The target is a bacterial corrinoid adenosyltransferase.

Target sequence: MKIYTRKGDTGETGLIGGTRVPKSALRVEACGEVDELSAVLGWIVTKLTDESIRQDLLQIQRDLFAVGAQLADPRSGSGTGPTGHVEQKPVPDPDRGAEKAGLTEGRVRELEGMIDRCDTALSPLRAFILPGGSEGGALFHLARAVCRRAERRMVALSLDEPLSPLLIPYMNRLSDLLFTLARAVNREAGVEEIPW

Starting minibinder sequence: SSGVRYSKEEAVEFIKLRLEETNMMSALALQLAGASKEEAVEILEEVVIGAGVGPYTPEEIREVSEKIFERVEEERQRRLRAQ

All structures and binding outcomes here are predictions from modeled interfaces, not measurements.

## Variant 1: V47N

For the V47N variant, predicted affinity declines sharply from that of the starting design, which remains the template (the best design so far). Val47, in the binder's third helix, rests against target Arg126 and Phe128. With asparagine there is no reliable bound structure, perhaps because a polar amide is costly to bury beside an aromatic ring.

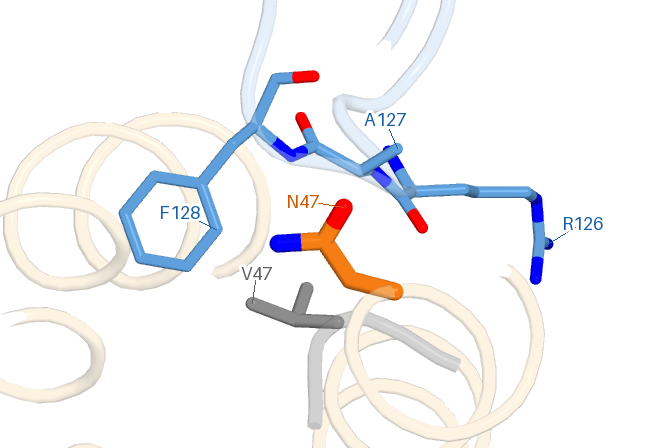
V47N overlaid on the template's pose, with the old side chain gray, the new one orange, and target Arg126, Ala127 and Phe128 blue. Throughout, dashed lines are the polar contacts of just the one model drawn; the description keeps to bonds found in a majority of the models.

## Variant 2: N23W

The N23W variant is likely to bind far less avidly than the template. Asn23, in the loop between the binder's first two helices, hydrogen-bonds to target Arg144, Ser175 and Asp176 and touches Phe179. The variant cannot be placed with confidence; a bulky indole probably cannot reproduce this compact polar network.

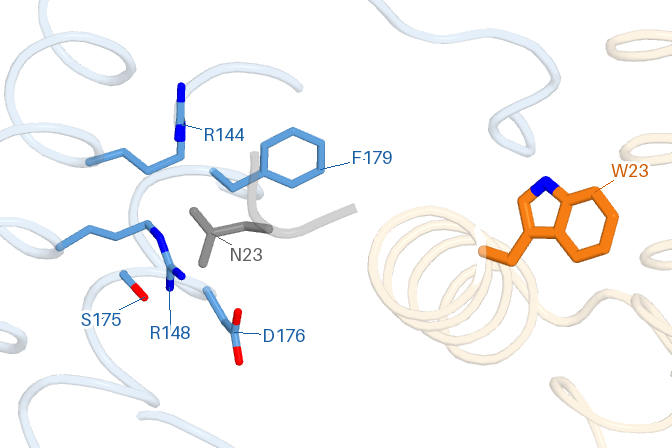
N23W overlaid on the template's pose, near target Arg144, Ser175, Asp176 and Phe179.

## Variant 3: T22I/R79H

With T22I/R79H, computed affinity is greatly decreased relative to the template. Binder Thr22, ending helix 1, only grazes target Arg144 and Phe179, while binder Arg79, in helix 4, lies near the like-charged target Arg173. The variant has no dependable pose, and these sparse contacts do not explain the loss.

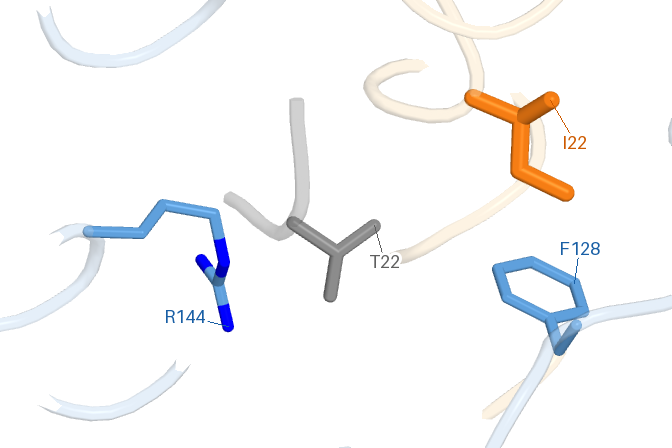
T22I overlaid on the template's pose, beside target Phe128 and Arg144.

## Variant 4: R18L/E21N

If the binder carries R18L/E21N, it is expected to bind much less strongly. In helix 1, binder Arg18 lies against target Phe128 and Trp196, and binder Glu21 makes backbone hydrogen bonds to target Arg144 and Arg148. No convincing complex emerges, and the effects of the two substitutions cannot be separated.

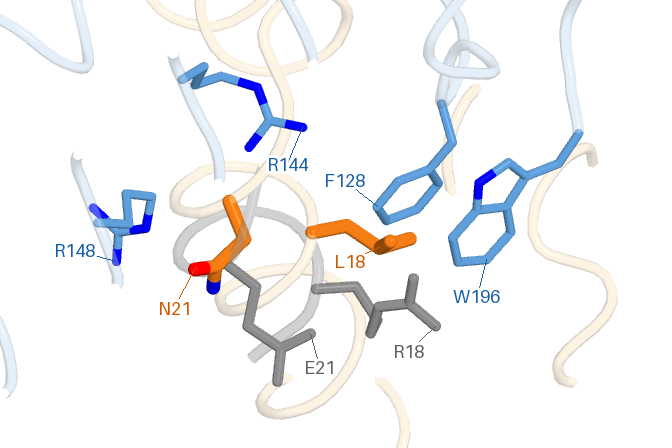
R18L/E21N overlaid on the template's pose, with target Phe128, Arg144, Arg148 and Trp196.

## Variant 5: M24V/R78S

If you make M24V/R78S, predicted binding goes down steeply. Binder Met24, in helix 2, nestles among target Leu125, Phe128 and Phe179; binder Arg78, in helix 4, sits near the positive charge of target Arg173. Valine may be too short for the hydrophobic patch, but the variant's placement is uncertain and R78S could contribute.

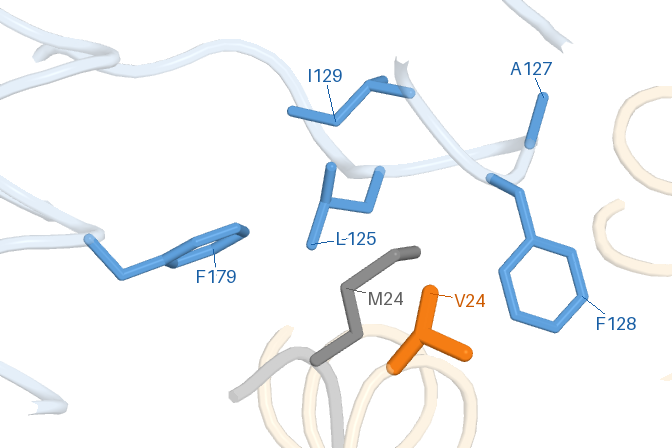
M24V overlaid on the template's pose, among target Leu125, Phe128 and Phe179.

## Variant 6: L30R

The model suggests that L30R leaves affinity much higher than before. Leu30, in binder helix 2, presses a hydrocarbon side chain against the acidic target Asp119. Arginine instead forms a salt bridge with that residue, hydrogen-bonds to target Thr180 and leans on target Ile115. Its long stem and positive tip appear well matched to this mixed surface. This variant becomes the template.

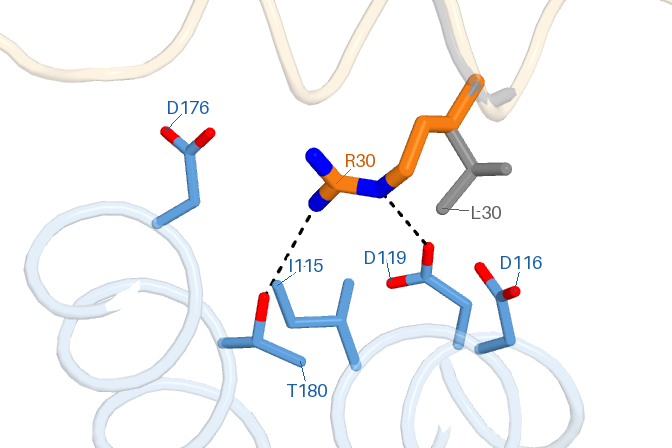
L30R with target Ile115, Asp119 and Thr180.

## Variant 7: M24W

For the M24W variant, modeled affinity declines sharply. Tryptophan keeps methionine's contacts with target Leu125, Phe128 and Phe179 and adds Ala127 and Ile129. Touching more residues need not mean fitting better: the rigid ring may crowd a site to which flexible methionine adapts.

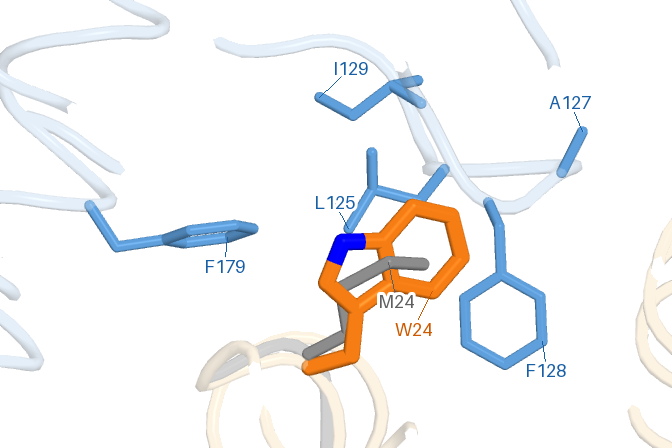
M24W among target Leu125, Ala127, Phe128, Ile129 and Phe179.

## Variant 8: G50S

The G50S variant is predicted to bind more avidly than the template. Gly50, in binder helix 3, scarcely reaches target Trp196. Serine sits against target Ala127 and hydrogen-bonds to the backbone of Phe128, plausibly securing the helix to this target loop. G50S joins L30R in the template.

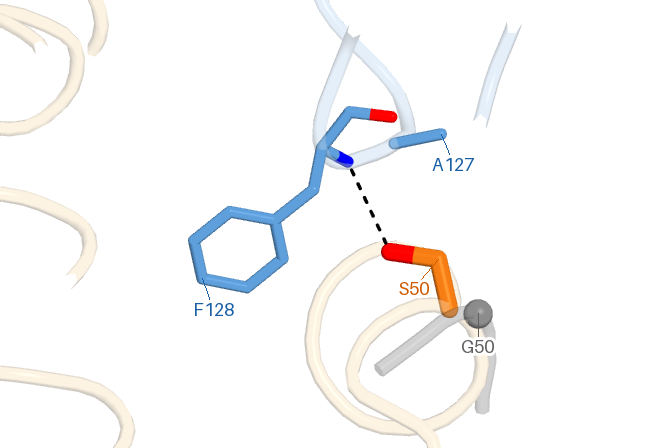
G50S beside target Ala127 and Phe128.

## Variant 9: I43Y

With I43Y, computed affinity is decreased relative to the template. Ile43, in binder helix 3, contacts target Arg126. Tyrosine also reaches target Pro124 and Leu125, hydrogen-bonding to the latter's backbone, but binder Glu46 loses its packing against target Arg126. Disturbing this neighbor may cost more than the new contacts return.

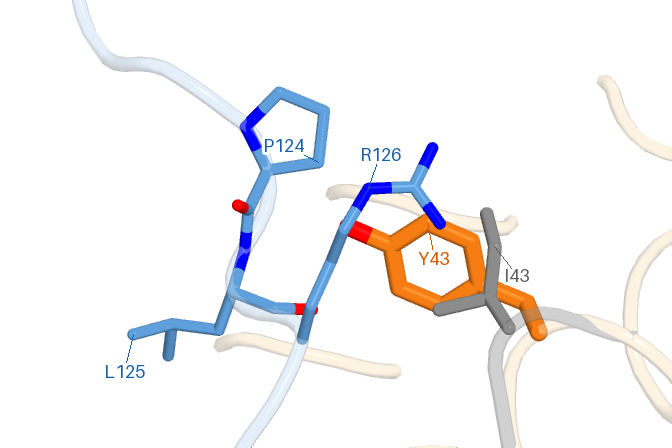
I43Y alongside target Pro124, Leu125 and Arg126.

## Variant 10: R30L

If the binder carries R30L, it is expected to bind much less strongly. Leucine still touches target Asp119, but the salt bridge disappears, along with the contacts to target Thr180 and Ile115. The preference for arginine thus persists with binder Ser50 present.

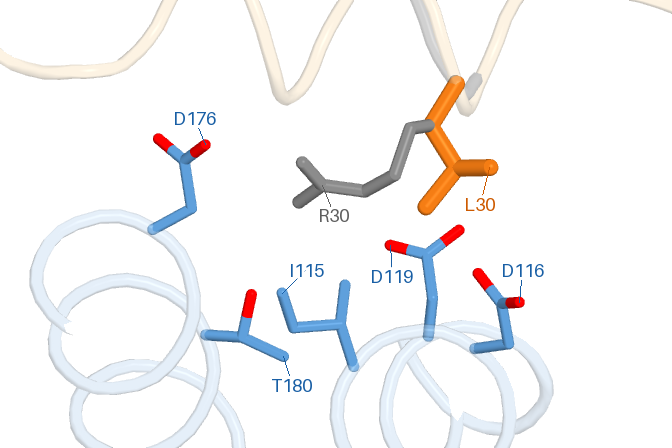
R30L with target Ile115, Asp119 and Thr180.

## Variant 11: A27I/R30V

If you make A27I/R30V, predicted binding goes down by a wide margin. In binder helix 2, Ile27 retains alanine's contact with target Phe179 and adds Leu125, while binder Val30 merely brushes target Asp119. Given the R30L result, losing arginine's interactions could account for the drop; the effect of A27I alone is unknown.

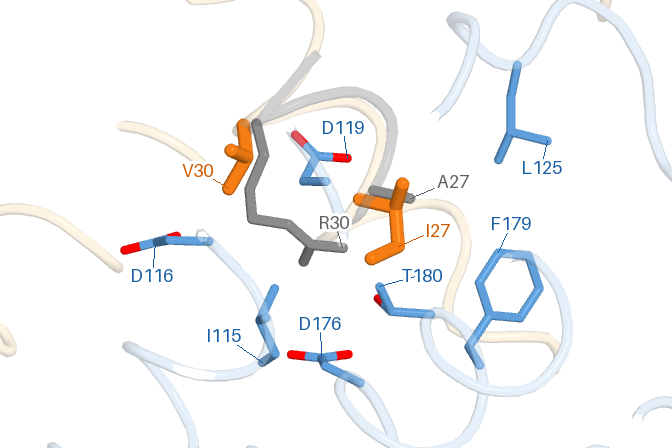
A27I/R30V with target Asp119, Leu125, Phe179 and Thr180.

## Variant 12: S50E

The model suggests that S50E leaves affinity lower than before. Glutamate still meets target Ala127 but loses the hydrogen bond to the Phe128 backbone. A short hydroxyl side chain seems to suit this close approach better than a longer, charged one.

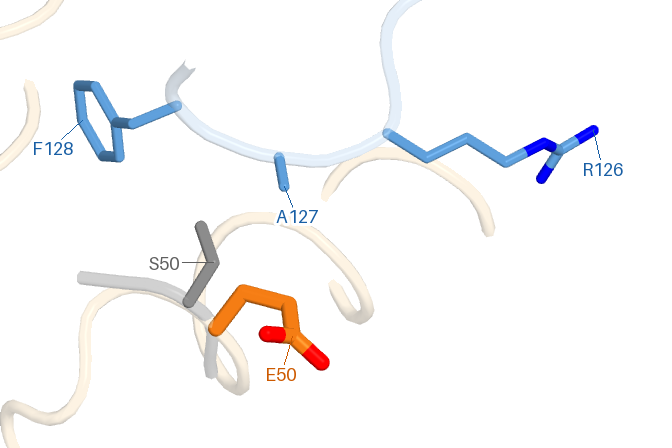
S50E beside target Arg126, Ala127 and Phe128.

## Variant 13: M24Q

For the M24Q variant, predicted affinity declines. Glutamine keeps target Leu125 and Phe179 and hydrogen-bonds to the Ile129 backbone, but gives up Phe128. New contacts from binder Leu28 to target Leu125 and from binder Val47 to target Ala127 do not compensate. Although similar in length to methionine, glutamine is probably too polar here.

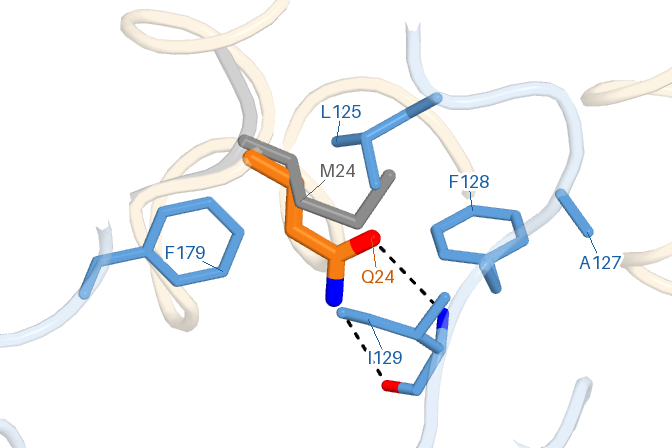
M24Q among target Leu125, Phe128, Ile129 and Phe179.

## Variant 14: R18E/T22N

The R18E/T22N variant is expected to bind more avidly than the template. Binder Glu18 lies against target Phe128 and Trp196, as arginine does, and binder Asn22 only skims target Arg144, Phe179 and Trp196. Nearby, binder Glu21 gains a salt bridge to target Arg148. A more negative helix 1 may favor that pairing, though neither substitution can be credited alone. Both enter the template.

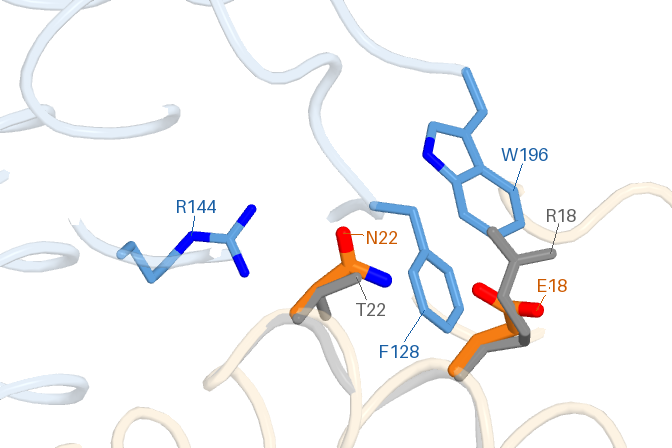
R18E/T22N with target Phe128, Arg144 and Trp196.

## Variant 15: N23Y

With N23Y, computed affinity is greatly decreased relative to the template. As with tryptophan, no trustworthy bound arrangement is found. Both results suggest that a large ring cannot replace the small amide that links target Arg144, Ser175 and Asp176.

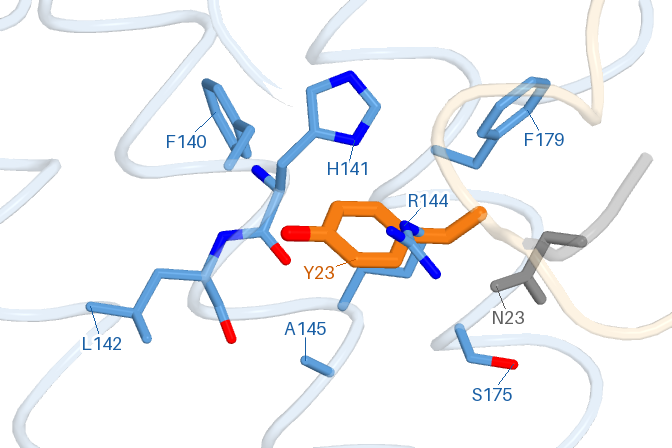
N23Y overlaid on the template's pose, near target His141, Arg144, Ser175 and Phe179.

## Variant 16: V47G

If the binder carries V47G, it is predicted to bind much less strongly. In the current template, Val47 fits against target Arg126 and Phe128 and shares a main-chain hydrogen bond with Arg126. Glycine retains only a faint contact with Phe128.

The changes spread to binder helix 1: Phe14 leaves target Trp196, Glu18 leaves target Phe128, and Glu21 loses its salt bridge. Binder Leu19, Met24 and Leu28 gain contacts with target Trp196, Ile129 and Leu125, respectively. Together with V47N, this suggests that valine's nonpolar bulk helps seat the binder.

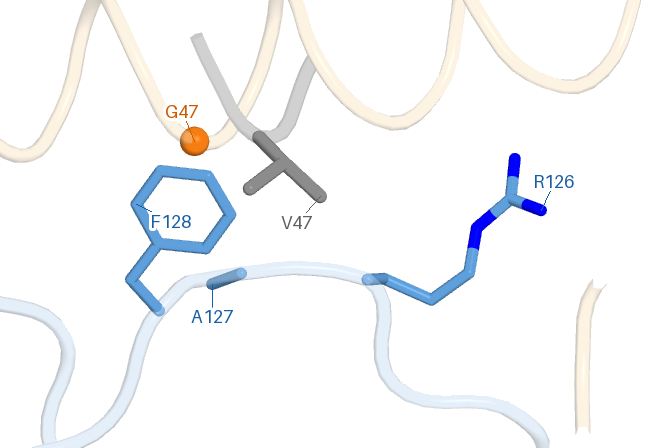
V47G beside target Arg126, Ala127 and Phe128.

## What the target favors

The best design of the series carries R18E/T22N/L30R/G50S and is predicted to bind far better than the start, with a confidently modeled interface.

Final sequence: SSGVRYSKEEAVEFIKLELEENNMMSALARQLAGASKEEAVEILEEVVISAGVGPYTPEEIREVSEKIFERVEEERQRRLRAQ

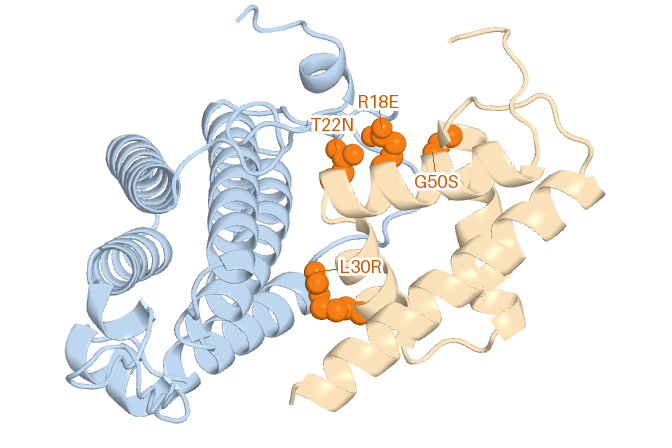
The final complex, with the target pale blue, the binder pale orange and the side chains that differ from the start as orange spheres.

The predictions favor nonpolar cover over target Leu125, Phe128 and Phe179. On the binder, this means flexible methionine at 24 and compact valine at 47, supported by Ile15, Leu19, Ala27 and Ala51.

Around that core, they favor closely matched polar groups: a small amide at binder position 23 for target Arg144, Ser175 and Asp176; arginine at 30 for target Asp119 and Thr180; and serine at 50 for the target Phe128 backbone. Binder Glu21 and Glu46 pair with target Arg148 and Arg126, respectively, and binder Glu18 and Asn22 are favored as a pair.

The predictions argue against large rings at binder positions 23, 24 and 43, a polar amide at 24 or 47, glycine at 47, a purely hydrophobic side chain at 30, and glutamate at 50.